Student: The target is a DUF3297 family protein from a Betaproteobacteria bacterium.

Target sequence: MTEPTEKPALPDHLSADPRSPHHHPAIFEHDIGIRLNDKERNDVEEYCISEGWVKVPVGNSRDRKGNPLTIKLKGKVEAYYR

Starting binder sequence: GEQIVEIEAEVPEPDVDEEERRELARKFKRAIRRLREELPEGVEMEPEITAEELGDGLFKITLRIKLRYPKGFEDVIDLAIAKIASVFND

Folding the sequences together gives this model.
């Protein structure tokens, strides 16, 4: 016997940064997978499907405001629940 | 294949702290050199550094690197990109 579980639809733009307007806490209750150019990545902090990029961290480097520096990788982005 | 890599940072206005902007530019040039050293022959690399005024006394500096490579090089490209990400910590 299984109970249906409703997962929110994954948005076009999603960020793991709680300060971002693209952060959606309910989504992060679930395990999220990201593919860039058909290859799974485990290091994605933010994605945008329509613009076609993911952001990954640049080690411990920080900008003036204390945010981690990131690398934006352009390509085909897919997001899914695992 | 093709991969575009962008690294962005926000820095103060040049009039206020020119040395911080110059230091970032040196780090970007070092990252470009490291990437070129890690990439095999047959990979073309086109780096570009741009600056955009954000207001509030801040500029966004962007290093954009376009990579063109033969089919089958995807894993090598990913490893090389991961190595330049760590340059900013080493």
């Amino acid at each position: 016997m299984t109970e249906p579980t409703e997962k929110p639809a994954l948005p076009d733009h999603l960020s793991a940064d709680p300060r971002s307007p693209h952060h959606h806490p309910a989504i992060f209750e679930h395990d999220i997978g990201i593919r860039l150019n058909d290859k799974e990545r485990n290091d994605v902090e933010e994605y945008c499907i329509s613009e076609g990029w993911v952001k990954v961290p640049v080690g411990n480097s920080r900008d003036r405001k204390g945010n981690p520096l990131t690398i934006k990788l352009k390509g085909k982005v897919e997001a899914y629940y695992r | 294949g093709e991969q575009i890599v962008e690294i962005e940072a926000e820095v103060p206005e040049p009039d206020v702290d020119e040395e911080e902007r110059r230091e970032l530019a040196r780090k970007f040039k070092r990252a470009i050199r490291r990437l070129r050293e890690e990439l095999p022959e047959g990979v073309e690399m086109e780096p570009e550094i741009t600056a955009e005024e954000l207001g509030d006394g801040l500029f966004k500096i962007t290093l954009r690197i376009k990579l063109r490579y033969p089919k089958g090089f995807e894993d090598v490209i990913d490893l090389a990109i991961a190595k330049i990400a760590s340059v900013f910590n080493d």

The structures and binding outcomes here all come from a prediction model, and none is measured experimentally.

The first step gives the binder E8Y and A9E in strand 1 and D78N in helix 2. What happens?

Tutor: Predicted binding is weaker. Neither design is placed reliably on the target, so contacts cannot explain why. The starting design remains the baseline, our best so far.

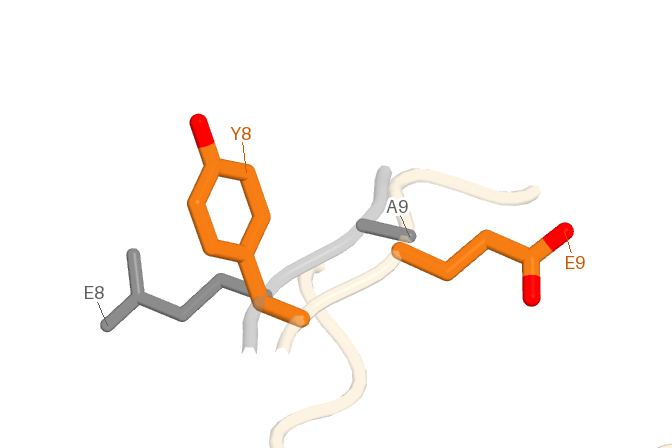
E8Y and A9E, with the old binder overlaid on the new pose; old side chains are gray, new ones orange and target residues blue, though none is near enough to appear here. These views use one predicted model apiece and draw its polar contacts as dashes; only those that persist from model to model count as bonds in the text.

Student: What about A9E with P12L, both in strand 1?

Tutor: This pair also underperforms in silico and is dropped. There is still no trustworthy pose to interpret.

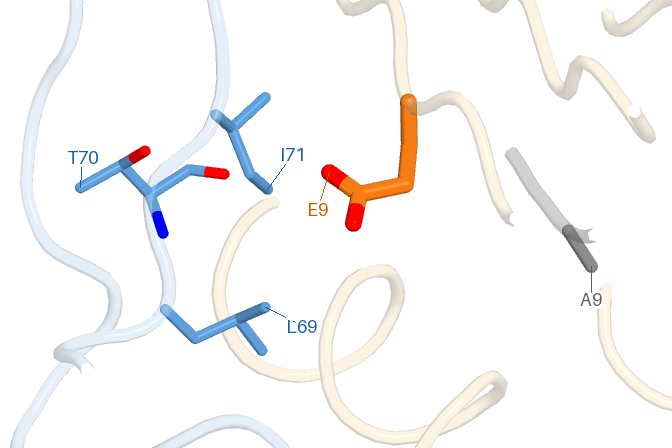
A9E near target L69, T70 and I71, with the old binder overlaid on the new pose.

Student: And Q3Y and E8N in strand 1, with A85M in helix 2?

Tutor: The modelled interaction gets weaker. The binder's placement stays uncertain, and the baseline stands.

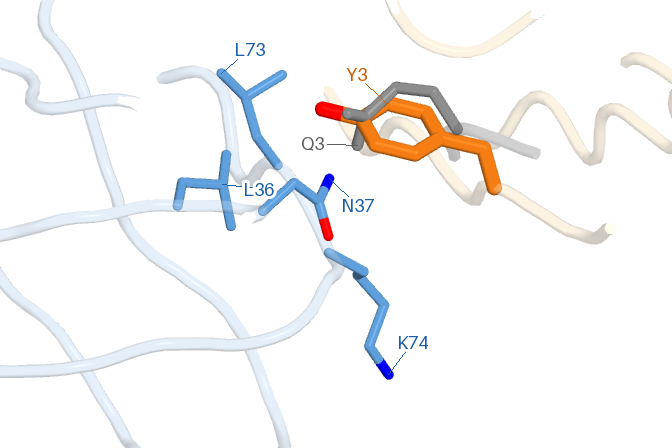
Q3Y with target L36, N37, L73 and K74.

Student: Next come Q3L and, in helix 2, V76H and D78E.

Tutor: These are predicted to improve binding greatly, and they form the new baseline. A credible pose appears, with binder L3 grazing target L36, N37, L73 and K74. Binder E78 forms a salt bridge with target R41, while H76 makes no lasting contact. Leucine may suit the partly hydrophobic patch, and glutamate reaches farther than aspartate, but no replacement is tested alone.

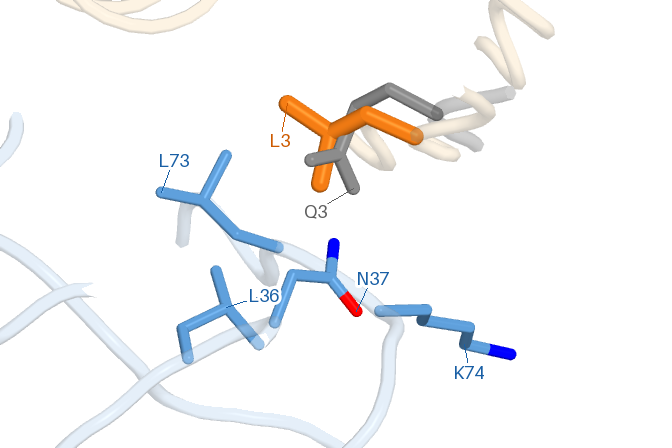
Q3L with target L36, N37, L73 and K74.

Student: How do E6K in strand 1 and D75E in helix 2 fare?

Tutor: Predicted binding is much weaker, so both are discarded. Binder E6 had a backbone hydrogen bond with target K72 and a salt bridge with K74, while binder D75 paired with target K39. Now the pose is unreliable. Placing a lysine beside two target lysines probably causes repulsion, though D75E may contribute.

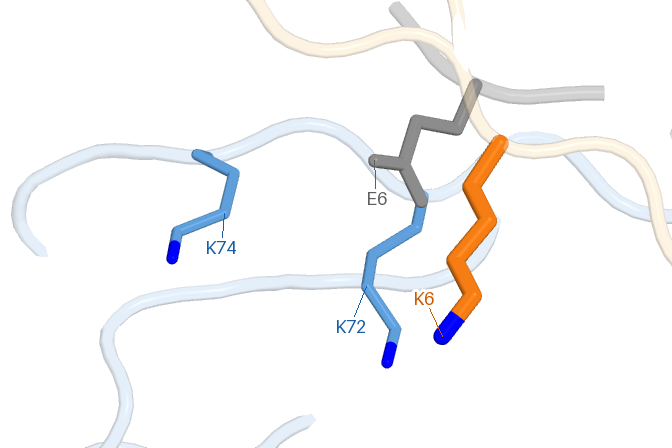
E6K with target K72 and K74.

Student: What if strand 1 takes I4V and I7V?

Tutor: It underperforms badly in silico, and the baseline holds. Binder I4 lay against target K74, their backbones hydrogen-bonded, and binder I7 rested on target I71. With each side chain a carbon shorter, no dependable pose remains. Lost hydrophobic contact is a plausible cause, but the two effects are not separated.

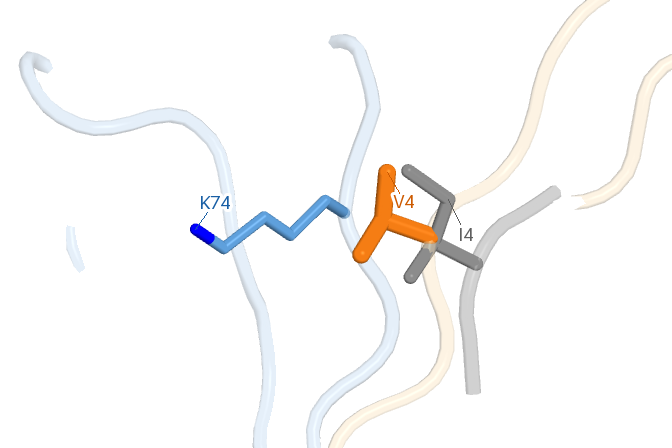
I4V with target K74.

Student: Then E2N in strand 1, D17N in a loop and E20W in helix 1?

Tutor: They are predicted to impair binding severely and are rejected. Binder E2 and D17 only brushed target N37 and R64, respectively, but E20 had a salt bridge with that arginine. Tryptophan cannot supply the charge, which, along with removing two more acids, may explain why the pose becomes uncertain.

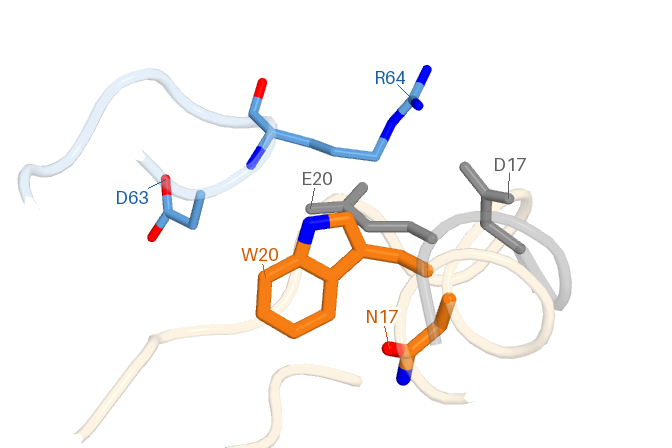
E20W and D17N with target D63 and R64.

Student: What comes of V5I in strand 1, E38V in helix 1 and A85K in helix 2?

Tutor: The modelled interaction gets stronger, and all three carry forward. Binder A85 only skimmed target P57, G59 and I71, whereas K85 reaches a salt bridge with target D43. That may outweigh its closeness to the positive target R41 and the loss of binder P12's contact with target R64. Binder I5 meets target L73 as valine did, and position 38 stays off the interface.

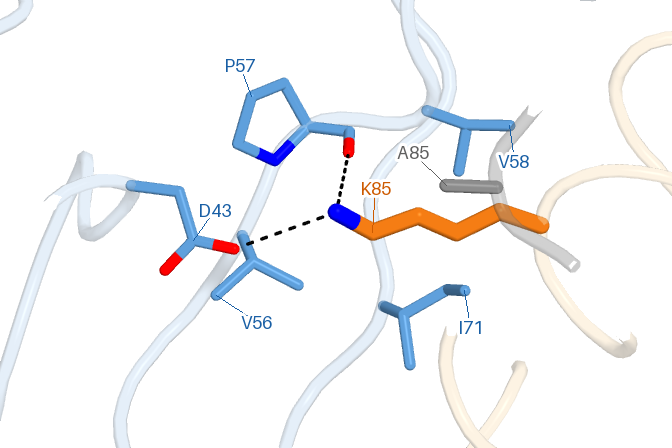
A85K with target D43, V56, P57, V58 and I71.

Student: And I4T in strand 1 with I84V in helix 2?

Tutor: This outperforms the baseline in silico and replaces it. Binder T4 keeps both backbone and packing contacts with target K74, while V84 gives up a faint touch on target I71. Binder P12 regains target R64, and E6 stops resting against target K74. These changes do not clearly explain the gain, but position 4 evidently need not be isoleucine.

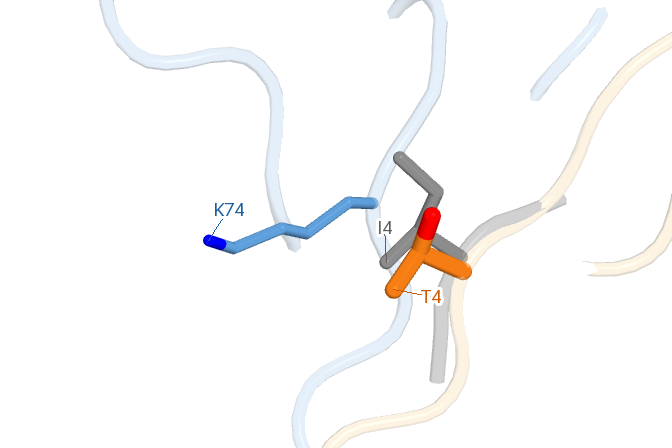
I4T with target K74.

Student: How about E2L together with E78H?

Tutor: Predicted binding is far weaker, and neither is kept. Binder position 2 still hydrogen-bonds to target N37 through its backbone. Binder H78 touches target L36, K39 and R41, but a hydrogen bond replaces the salt bridge to R41. Binder E20 also loses its bridge to target R64. A mostly neutral histidine seems a poor substitute for an acid beside these basic residues.

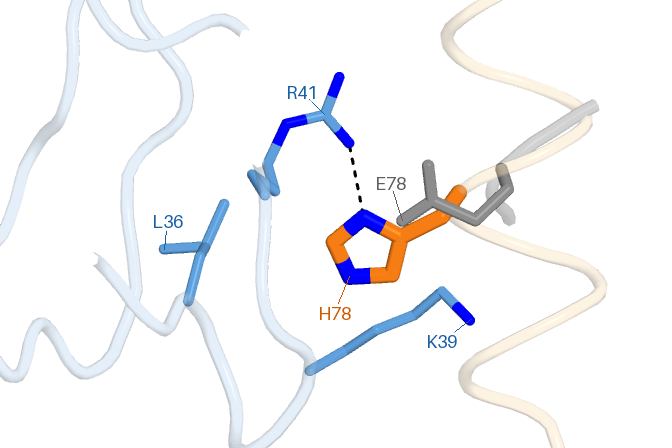
E78H with target L36, K39 and R41.

Student: Suppose E2L comes with A9I, and with F88M in helix 2?

Tutor: That is predicted to impair binding, so the baseline stays. Binder I9 gains contact with target I71, and M88 adds target V58 while retaining the backbone bond to S61. However, the pose shifts. Binder L2 loses target N37, L3 leaves target L36 and L73, and E6 takes over T4's backbone pairing with target K74. The slipped strand may cost more than the new packing offers.

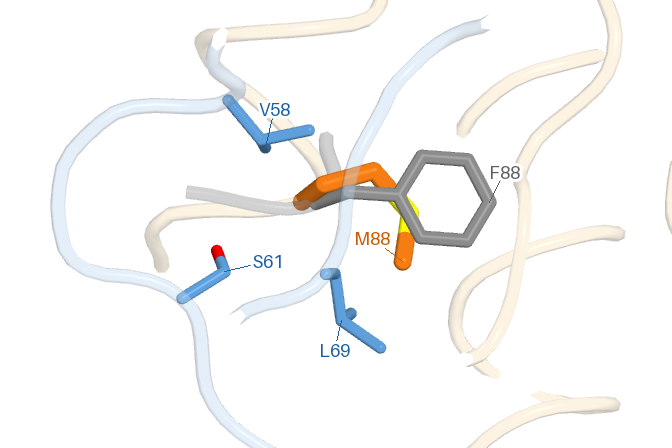
F88M with target V58, S61 and L69.

Student: What do I5V, E20D and F88L do?

Tutor: The modelled interaction weakens, and they are set aside. The pose shifts here too, with binder L3 leaving target L36 and L73, and V5 making only glancing contact with L73. The shorter binder D20 still touches target R64 but loses the salt bridge and lies near the negative target D63. Binder L88 gains target I71, apparently too little to compensate.

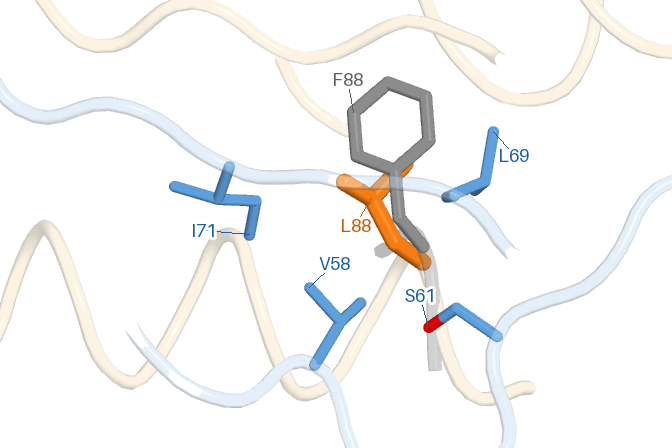
F88L with target V58, S61, L69 and I71.

Student: And E2L and F88M with K66P, in strand 3?

Tutor: Predicted binding is stronger, making this the baseline. Binder L2 keeps the backbone bond to target N37. Binder M88 and K85 settle against target V58, and N89 bonds to target S61 in place of residue 88, although binder E10 loses a salt bridge with target K65. Position 66 has no steady target contact before or after. Since E2L and F88M underperformed alongside A9I, context matters, and the proline may help indirectly.

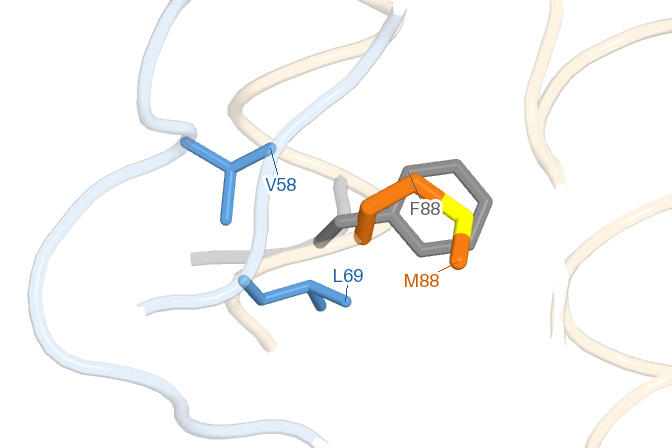
F88M with target V58 and L69.

Student: What follows from L3Q, E8Q and E78Q?

Tutor: The modelled interaction gets far weaker, and the baseline is retained. Binder L3 lay against target L36, E78 bridged to target K39 and R41, and E8 hardly met target K72. With three glutamines, no convincing pose survives. Positions 3 and 78 also changed when the pose first appeared, suggesting that one or both anchor it.

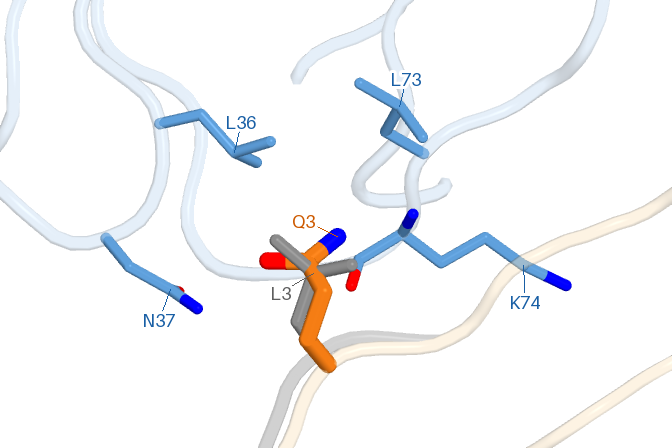
L3Q near target L36, N37, L73 and K74, with the variant overlaid on the earlier pose.

Student: Now E10D in strand 1, L54A in strand 2 and L79M in helix 2?

Tutor: They underperform in silico and are not adopted. Either acid at binder position 10 only grazes target R64 and K65, and positions 54 and 79 make no lasting target contact. Elsewhere, binder E6, K85 and N89 lose packing against target K74, V58 and G59, respectively. Any cause looks indirect.

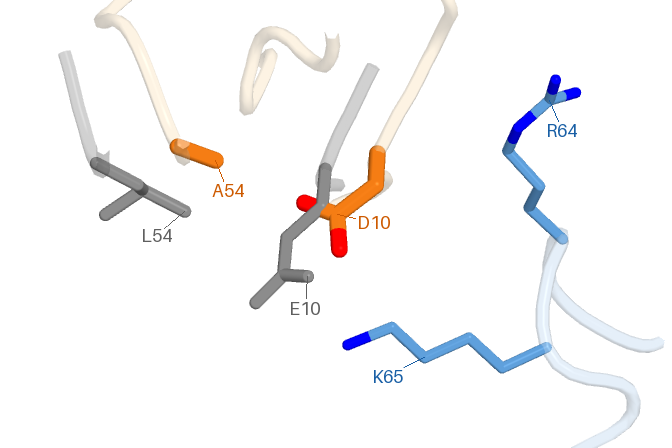
E10D and L54A with target R64 and K65.

Student: What about L2K, E6Q and E10S, all in strand 1?

Tutor: These are predicted to impair binding and are dropped. Binder K2 and Q6 keep their backbone bonds to target N37 and K72, and S10 remains peripheral. But Q6 loses both the packing and the salt bridge with target K74. The strand also becomes more positive beside a basic surface, which probably hurts.

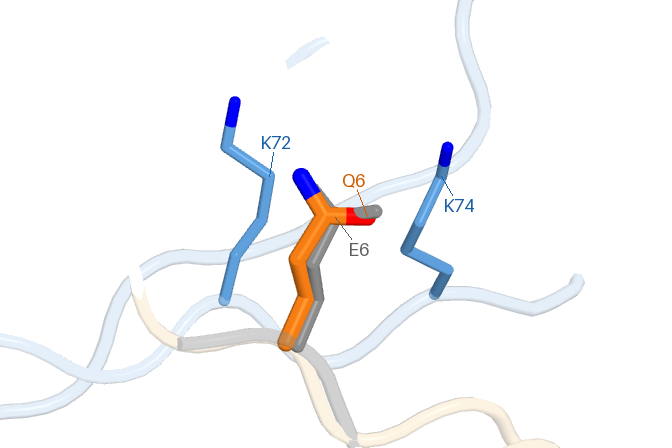
E6Q with target K72 and K74.

Student: And E6M, E8R and K85I?

Tutor: Predicted binding is weaker, leaving the baseline unchanged. Binder M6 still lies against target K74 but cannot form the salt bridge. Binder R8 gains a backbone bond with target T70 while bringing positive charge near K72. Binder I85 touches target V56 but gives up the bridge to D43 and the hydrogen bond to P57. Hydrophobic contact seems not to repay the lost charge pairs.

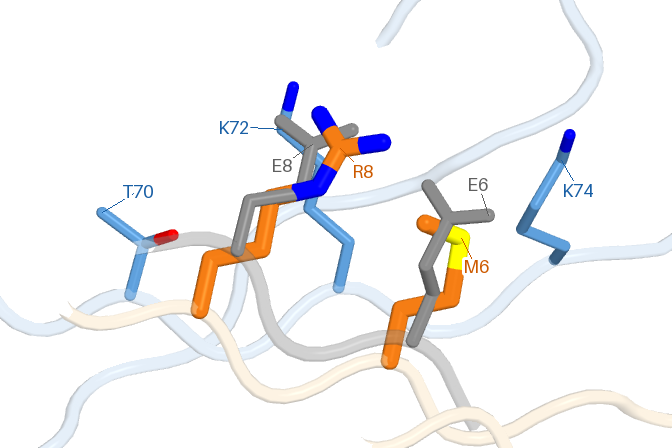
E6M and E8R with target T70, K72 and K74.

Student: How do L3I, E10K and E20K turn out?

Tutor: They underperform by a wide margin in silico. Binder I3 preserves the contact with target L36, but K10 moves from target R64 and K65 to brush P68. Binder K20 loses the bridge to target R64, and P12 loses that arginine too. Repulsion from this basic loop is the likely explanation.

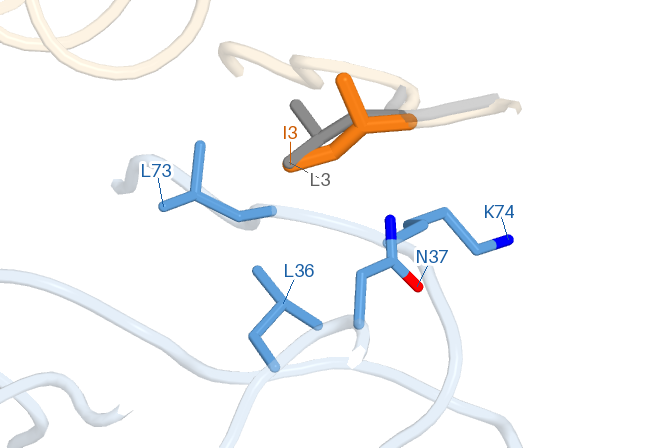
L3I with target L36, N37, L73 and K74.

Student: So which design is best overall?

Tutor: The baseline reached with E2L, K66P and F88M. It also carries Q3L, I4T, V5I, E38V, V76H, D78E, I84V and A85K. Its interface is modelled confidently, and its predicted binding is far stronger than the starting design's.

Its sequence is: GLLTIEIEAEVPEPDVDEEERRELARKFKRAIRRLREVLPEGVEMEPEITAEELGDGLFKITLRIPLRYPKGFEDHIELAIAKVKSVMND

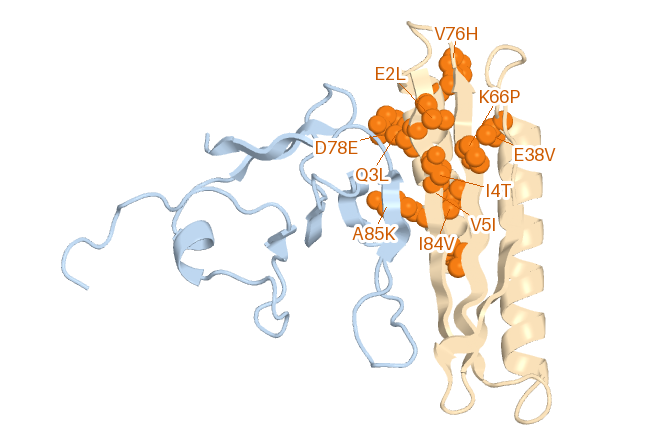
The whole final complex, with the target pale blue, the binder pale orange and side chains that differ from the start as orange spheres.

Student: What does this target want from a binder?

Tutor: The predictions favor an edge strand that pairs backbones with the target's, binder T4 with target K74 and binder E6 with target K72. Hydrophobic side chains support it, with binder L3 against target L36, I7 against target I71, and I5 and I81 against target L73.

Around that strand, they favor glutamates facing basic residues: binder E6 for target K74, E20 for target R64, and E78 for target K39 and R41. On helix 2, binder position 85 suits a lysine that reaches target D43. Binder M88 covers target V58, and the polar N89 hydrogen-bonds to target N60 and S61.

They disfavor neutralizing or reversing those charges, shortening E20, trimming the strand's hydrophobic contacts, or adding packing at the cost of shifting the strand. Because every step combines replacements, each single-position preference remains an inference.